Scientist: The target is a CdiI immunity protein domain-containing protein from Oceanospirillales: MEWFERLADKYNLFACEQDMGITNANGDRLDEYIDIFLNHQAEDKWEWEELADLVFESANEIMLDGELSIEQTERIKLIVLEHKDKYPNQFKYWINFSNETDYPIKKLVKLGIVK

The starting design is a 91-residue minibinder: MDEFLDAADLKKLSKRVLSLAEEFARRLKGSKTSKRTIEFIKRQFTADAFSSKSDLKKAVRRLKRYDARSGVDPKFARALDELLDEIDRLA

The predicted pose of the binder on its target:
Amino acid sequence: MEWFERLADKYNLFACEQDMGITNANGDRLDEYIDIFLNHQAEDKWEWEELADLVFESANEIMLDGELSIEQTERIKLIVLEHKDKYPNQFKYWINFSNETDYPIKKLVKLGIVK
Amino acid sequence: MDEFLDAADLKKLSKRVLSLAEEFARRLKGSKTSKRTIEFIKRQFTADAFSSKSDLKKAVRRLKRYDARSGVDPKFARALDELLDEIDRLA
């Protein structure tokens, strides 16, 4: 069984070899996805990157139609702060997306990287 | 905003979203994206998948994000923006 199939089975996601995060993004599941990211023992870098994308895309859906809660905001900033040195290219990728109109989450990722 | 689209407008707009998703999926066939992922993307954009104005807007915004990650096509991005504006204008 492939790594993305194992994640999908374990966390009730649609199995996608690529772009699992955007495909499964769901603002209503953001708190769950944050918990998964924090508690999942990733076996490789690709697994971790897709779970991070799942969090960021889901948060982005909320921000397009409203605001994150204070707690959601703080938890996401902490994720970025704690992992920026281990996985810097993933966060740089998120900062380099086009305009902030479609990706308001990139402002939050930028804040988490600084300091 | 508690605005419902009538059934005919909803069906018409859903088909336009599907048409744009199919165009995007054709572009992905020239890339490394797997057939399984392309099929899943297309499944999210069926004519019967959307029950509200909000559902349509979420679908179009998601398609914009897929486009942005695959290398932004200004003509396609503009078509998506125009569709969002049209959805917002219908009451």
């Amino acid at each position: 069984m492939e790594w993305f199939e194992r994640l999908a089975d374990k966390y009730n996601l649609f199995a996608c070899e690529q772009d699992m995060g955007i495909t499964n993004a769901n603002g209503d599941r953001l708190d769950e996805y944050i918990d998964i990211f924090l508690n999942h023992q990733a076996e490789d870098k690709w697994e971790w990157e897709e779970l991070a994308d799942l969090v960021f895309e889901s948060a982005n859906e909320i921000m397009l139609d409203g605001e994150l809660s204070i707690e959601q905001t703080e938890r996401i900033k902490l994720i970025v702060l704690e992992h920026k040195d281990k996985y810097p290219n993933q966060f740089k990728y998120w900062i380099n997306f086009s305009n902030e109109t479609d990706y308001p989450i990139k402002k939050l990722v930028k804040l988490g990287i600084v300091k | 905003m508690d605005e419902f689209l009538d059934a005919a407008d909803l069906k018409k707009l859903s088909k336009r979203v599907l048409s744009l998703a199919e165009e995007f999926a054709r572009r992905l066939k020239g890339s490394k994206t797997s057939k399984r992922t392309i099929e899943f993307i297309k499944r999210q954009f069926t004519a019967d998948a959307f029950s509200s104005k909000s559902d349509l807007k979420k679908a179009v915004r998601r398609l914009k994000r897929y486009d942005a990650r695959s290398g932004v096509d200004p003509k396609f991005a503009r078509a998506l923006d125009e569709l969002l504006d049209e959805i917002d204008r219908l009451a």

Where do they meet?

Colleague: The binder's second and third helices face a target site that mixes acidic residues, including Asp19, Asp53, Glu57 and Glu61, with nonpolar surface around Phe14, Ile22 and Tyr103. All structures and binding effects here are computed, not measured.

Scientist: Binder Arg65 forms salt bridges with target Glu57 and Glu61, packs against Tyr103 and hydrogen-bonds to it through backbone. How does R65L fare?

Colleague: About equally, by prediction, so the starting design stays. The pose shifts, the leucine rests against target Thr23, and binder Arg69 gains contacts with target Phe14, Gln18 and Asp19. These may offset the lost salt bridges.

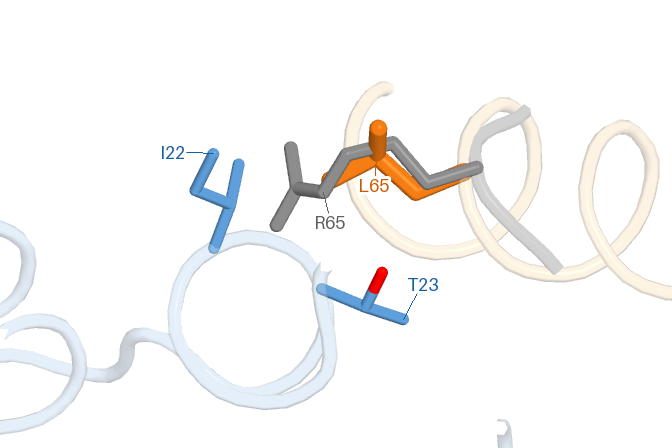
R65L near target Ile22 and Thr23, with the old binder laid onto the new pose, the old side chain gray, the new one orange and target residues blue. These views use one predicted model apiece and draw its polar contacts as dashes; the description keeps to bonds found in a majority of the models.

Scientist: Binder Arg62 pairs with target Glu61 and hydrogen-bonds to Ala25's backbone. Binder Tyr66 lies against target Ile22 and hydrogen-bonds to Thr23. Are R62H and Y66F tolerated together?

Colleague: No, predicted affinity drops, and no reliable pose emerges. Losing both a positive charge and a hydroxyl may matter, but their effects can't be separated.

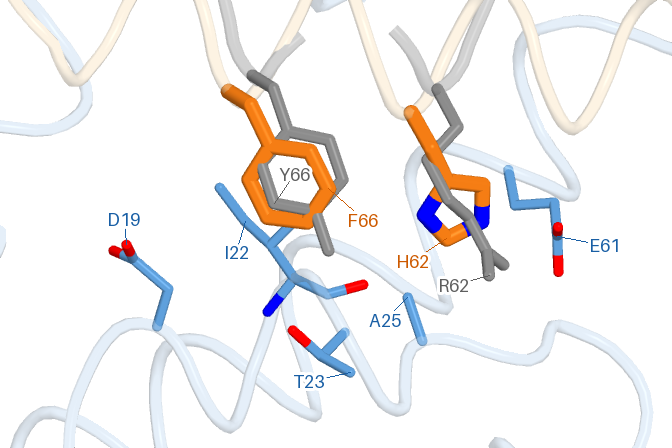
R62H and Y66F with target Asp19, Ile22, Thr23, Ala25 and Glu61.

Scientist: Binder Ser34, in a loop, grazes target Gln18, and binder Lys64 forms a salt bridge with target Asp102. Does binding survive S34G with K64G?

Colleague: Yes, modelled binding is about intact, though the starting design is kept. The pose shifts and neither glycine keeps a steady contact, suggesting that this salt bridge is dispensable.

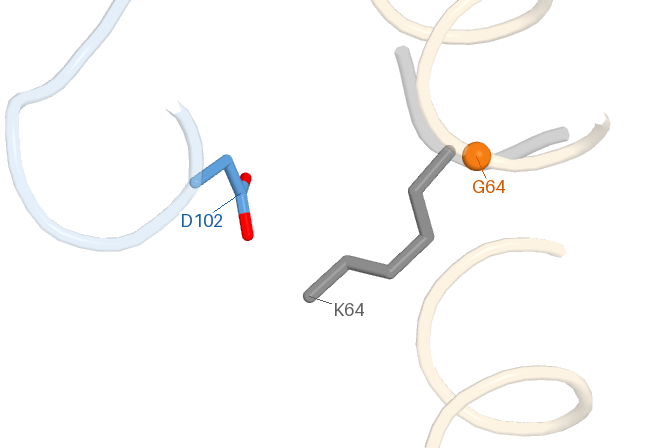
K64G with target Asp102.

Scientist: Binder Arg43 has no lasting target contact, while binder Arg69 bridges target Asp19 and Asp53. Which way, if any, do R43V and R69M move binding?

Colleague: Downward, in the prediction, and the pose is uncertain. Methionine cannot pair with the aspartates, a plausible cause, though the valine could contribute.

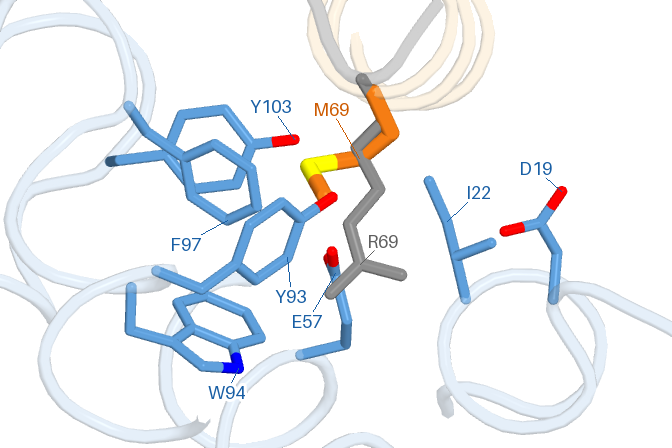
R69M laid onto the earlier pose, near target Asp19, Ile22, Glu57 and Tyr93.

Scientist: How does R62F with R69K fare, replacing the binder arginines that reach target Glu61 and Ala25, and Asp19 and Asp53?

Colleague: It is predicted to fare worse, with no dependable pose. Lysine keeps the charge but may span the aspartates less well than arginine's broad guanidinium group. Alternatively, the uncharged ring at 62 could be responsible.

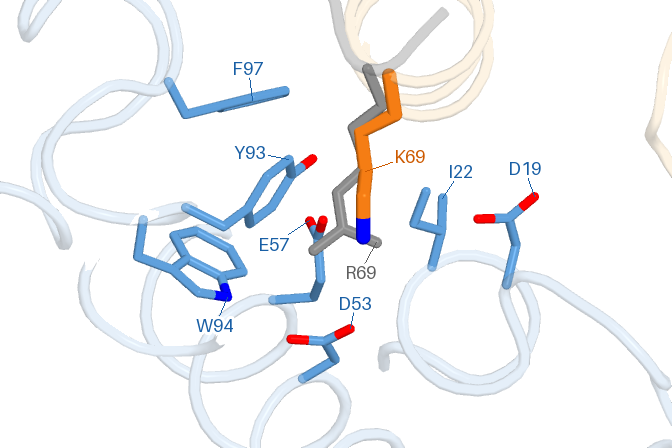
R69K near target Asp19, Ile22, Asp53 and Tyr93.

Scientist: Binder Lys58 brushes target Glu61, and binder Lys64 pairs with target Asp102. Is K58A with K64L tolerated?

Colleague: No, computed affinity falls and the binder has no clear placement. Since glycine at 64 is tolerated, that salt bridge alone is an unlikely explanation. Losing Lys58, adding leucine or removing both charges near an acidic surface could matter.

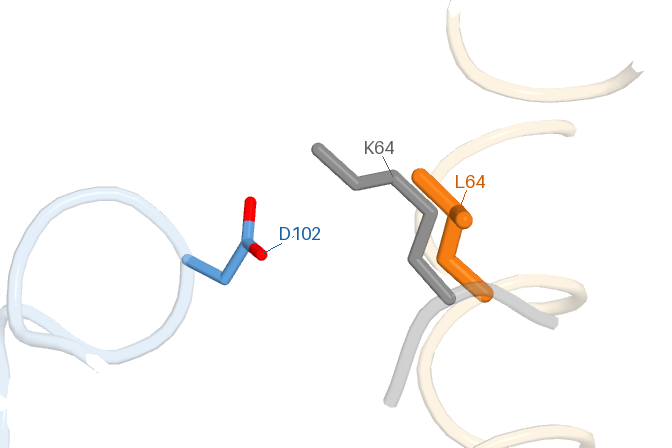
K64L with target Asp102.

Scientist: Binder Phe40, on helix 2, sits against target Phe14 and Thr23. Does binding survive F40W plus R69D, at the arginine bridging target Asp19 and Asp53?

Colleague: No, it is expected to weaken, and the pose is unresolved. An aspartate facing aspartates probably repels them, and tryptophan might crowd its neighbours, but neither mutation is isolated.

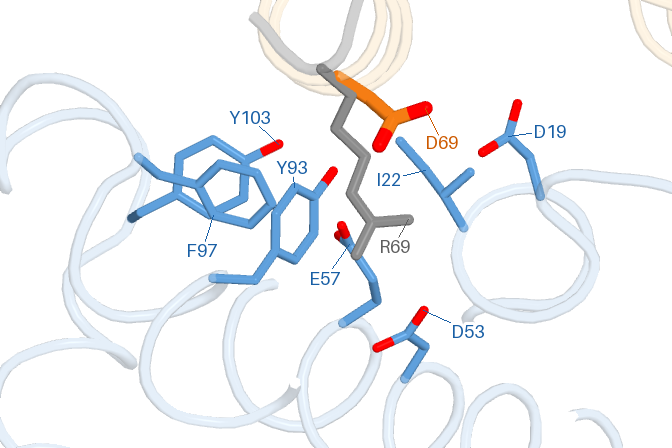
R69D laid onto the earlier pose, near target Asp19, Ile22, Asp53 and Glu57.

Scientist: Which way does Y66R alone move binding, replacing the binder tyrosine that touches target Ile22 and Thr23?

Colleague: Downward, by prediction, without a trustworthy pose. Extra positive charge doesn't automatically suit this acidic target. This spot seems to prefer tyrosine's flat ring and hydroxyl.

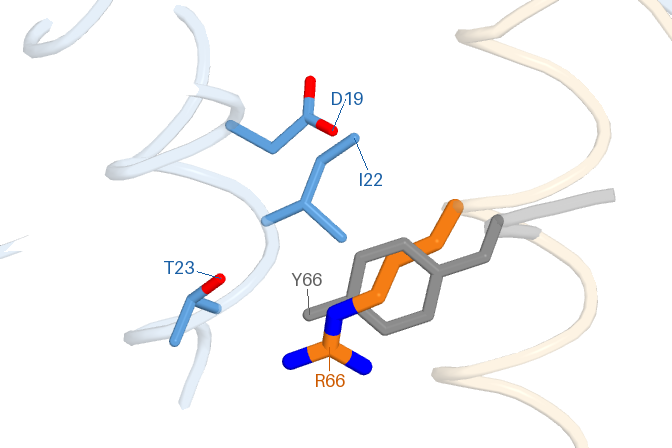
Y66R with target Asp19, Ile22 and Thr23.

Scientist: Binder Arg36 pairs with target Glu5, and binder Thr37 skims target Cys16, Glu17 and Gln18. How does R36K with T37Q fare?

Colleague: About equally in the model, so neither is kept. The lysine loses the salt bridge and only grazes target Phe14. The glutamine packs against target Cys16 and hydrogen-bonds to Gln18's backbone, perhaps compensating.

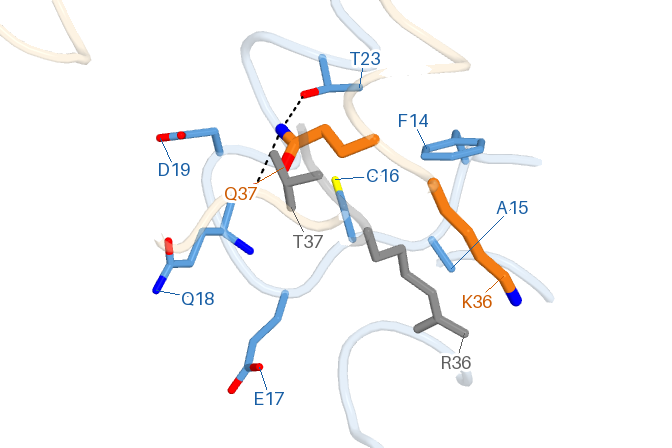
T37Q and R36K with target Phe14 through Asp19, and Thr23.

Scientist: Are R62E and Y66H tolerated, where the binder touches target Glu61 and Ala25, and Ile22 and Thr23?

Colleague: No, predicted affinity declines, with no convincing pose. Glutamate may repel target Glu61, and histidine lacks tyrosine's reach. Either could account for it.

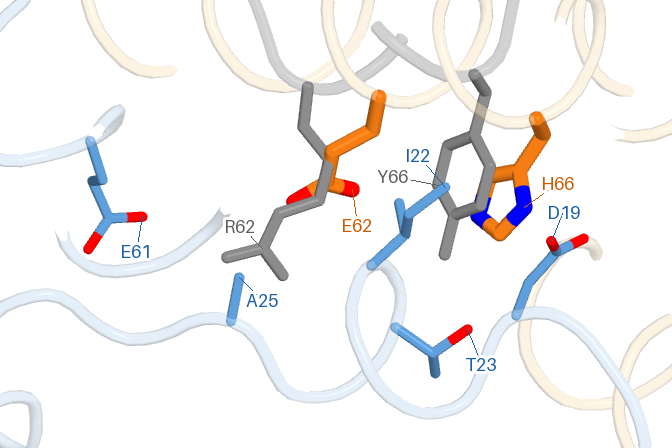
R62E and Y66H with target Asp19, Ile22, Thr23, Ala25 and Glu61.

Scientist: Does binding survive R62K alone, at the binder arginine that holds target Glu61 and Ala25's backbone?

Colleague: Yes, and it is predicted to improve, making this the best design so far. The lysine gives up those contacts and settles against target Ile22. Binder Arg65 also reaches Ile22, and binder Phe40 adds target Ala15 and Cys16. A slimmer side chain that stays positive may let the helices seat better.

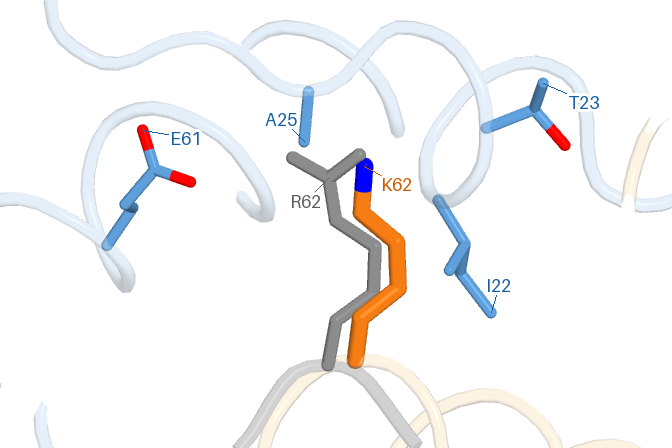
R62K with target Ile22, Thr23, Ala25 and Glu61.

Scientist: With Lys62 carried forward, binder Ser34 only brushes target Gln18, and binder Ser70 has no steady partner. Which way do S34L and S70H move binding?

Colleague: Upward, as computed, and both join the best design so far. The leucine packs against target Gln18, while the histidine lies against Asp19 and hydrogen-bonds to it. Binder Thr33 gains packing on Gln18, and binder Arg36 takes over target Ala15 and Cys16 from Phe40. The larger side chains probably cover this target loop better, though their shares are unknown.

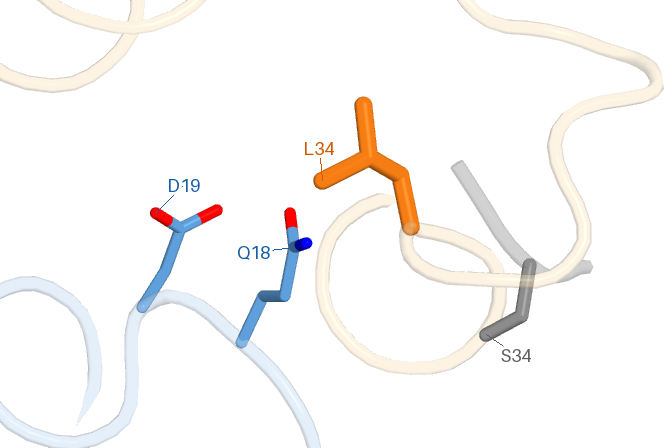
S34L with target Gln18 and Asp19.

Scientist: Binder Ser14 and Ala25, on helix 1, make no steady target contact. How does S14A with A25I fare?

Colleague: Better, by prediction, so both enter the best design so far. Neither new residue has a steady target contact, so the interface doesn't explain it. Alanine favors helices and isoleucine might improve internal packing, but that is conjecture.

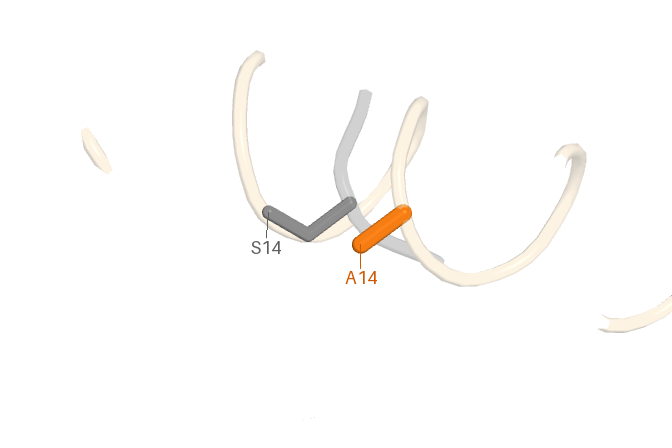
S14A, with no target residue close enough to draw.

Scientist: Binder Thr37 now hydrogen-bonds to target Asp19, and binder Phe40 still rests on target Phe14 and Thr23. Is T37A with F40V tolerated?

Colleague: No, the predicted loss is large. The valine keeps Phe40's partners, but the alanine loses the hydrogen bond and only grazes target Cys16 and Thr23. Binder Arg36 also lets go of target Glu5, Ala15 and Cys16. Shrinking both residues may unseat helix 2.

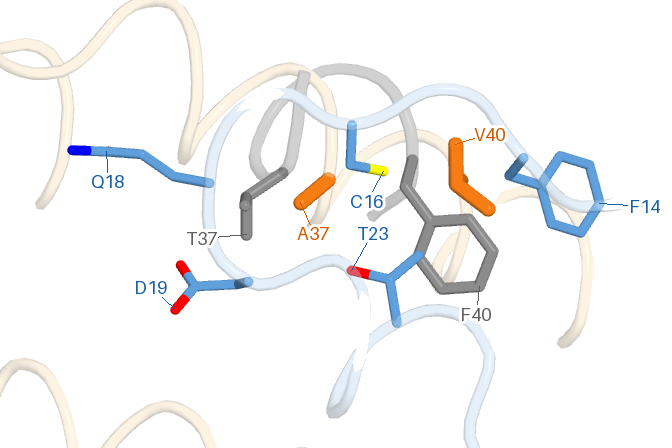
F40V and T37A with target Phe14, Cys16, Gln18, Asp19 and Thr23.

Scientist: Binder Val17 has no lasting target contact, while binder Thr33 packs against and hydrogen-bonds to target Gln18. Does binding survive V17A with T33L?

Colleague: Yes, modelled binding is about unchanged, and the best design so far stays. The alanine makes no steady contact, the leucine just skims target Glu17 and Gln18, and binder Arg36 loses target Ala15. Thr33's hydrogen bond appears nonessential.

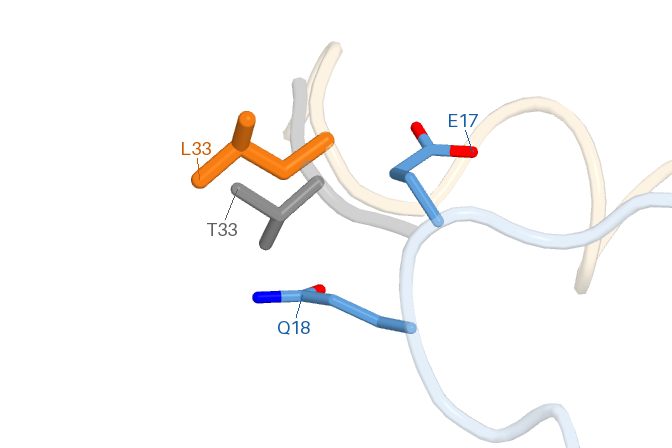
T33L with target Glu17 and Gln18.

Scientist: Which way does binding move with T37A and F76L? Binder Thr37 bonds to target Asp19, and binder Phe76, on helix 4, has no steady target partner.

Colleague: Sharply downward, in the prediction. The alanine rests on target Thr23, and the leucine has no steady contact. Binder Lys62 gains a hydrogen bond to target Ala25's backbone, but binder Thr33 and Leu34 lose their packing on target Gln18, and binder Arg36 loses target Glu5. Both large drops share T37A, which suggests Thr37 anchors this region, though each includes another mutation.

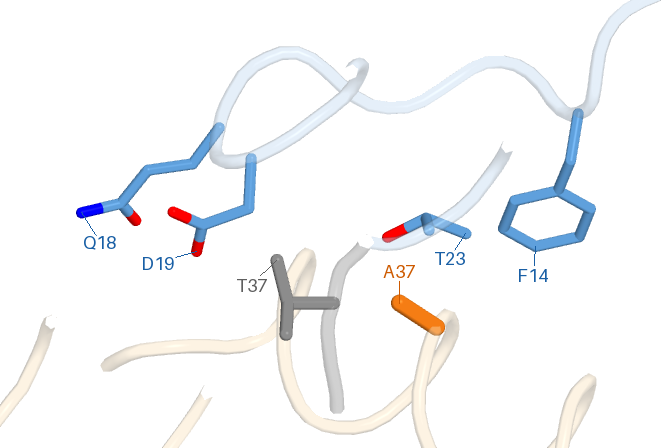
T37A with target Phe14, Gln18, Asp19 and Thr23.

Scientist: Binder Ser54, on helix 3, has no steady target contact. How does S54K fare?

Colleague: Worse, by prediction, so it is dropped. The lysine finds no steady partner either, and the contacts offer no explanation.

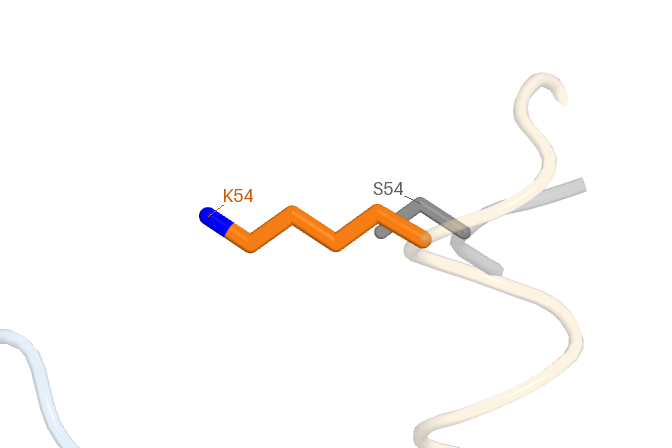
S54K, with no target residue close enough to draw.

Scientist: Which design is best overall?

Colleague: The one carrying S14A, A25I, S34L, R62K and S70H. It is predicted to bind far better than the start, with a confidently modelled interface: MDEFLDAADLKKLAKRVLSLAEEFIRRLKGSKTLKRTIEFIKRQFTADAFSSKSDLKKAVRKLKRYDARHGVDPKFARALDELLDEIDRLA

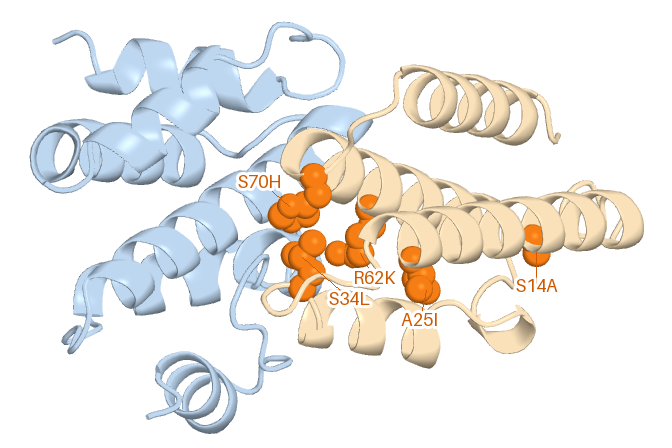
The final complex, with the target pale blue, the binder pale orange and side chains that differ from the start as orange spheres.

Scientist: What does this target want from a binder?

Colleague: The predictions favor surrounding target Asp19 with binder Thr37, Tyr66, Arg69 and His70. Arg69 also pairs with target Asp53, and Tyr66 covers target Ile22 and hydrogen-bonds to Thr23. At binder position 62 they favor lysine, which finally hydrogen-bonds to the backbone of target Ile22 and Thr23. The best design also has nonpolar side chains at the edges, binder Phe40 against target Phe14 and Thr23, and binder Leu34 against target Gln18.

Binder Arg36, Lys64 and Arg65 make salt bridges to target Glu5, Asp102 and Glu57, respectively, but each is replaceable in at least one design without predicted loss. The predictions discourage arginine at 66 and lysine at 54. From paired mutations, and so less certainly, they also discourage alanine at 37, rings or acids at 62, and replacing Arg69. They favor positive charge at particular positions, supported by close packing and hydrogen bonds.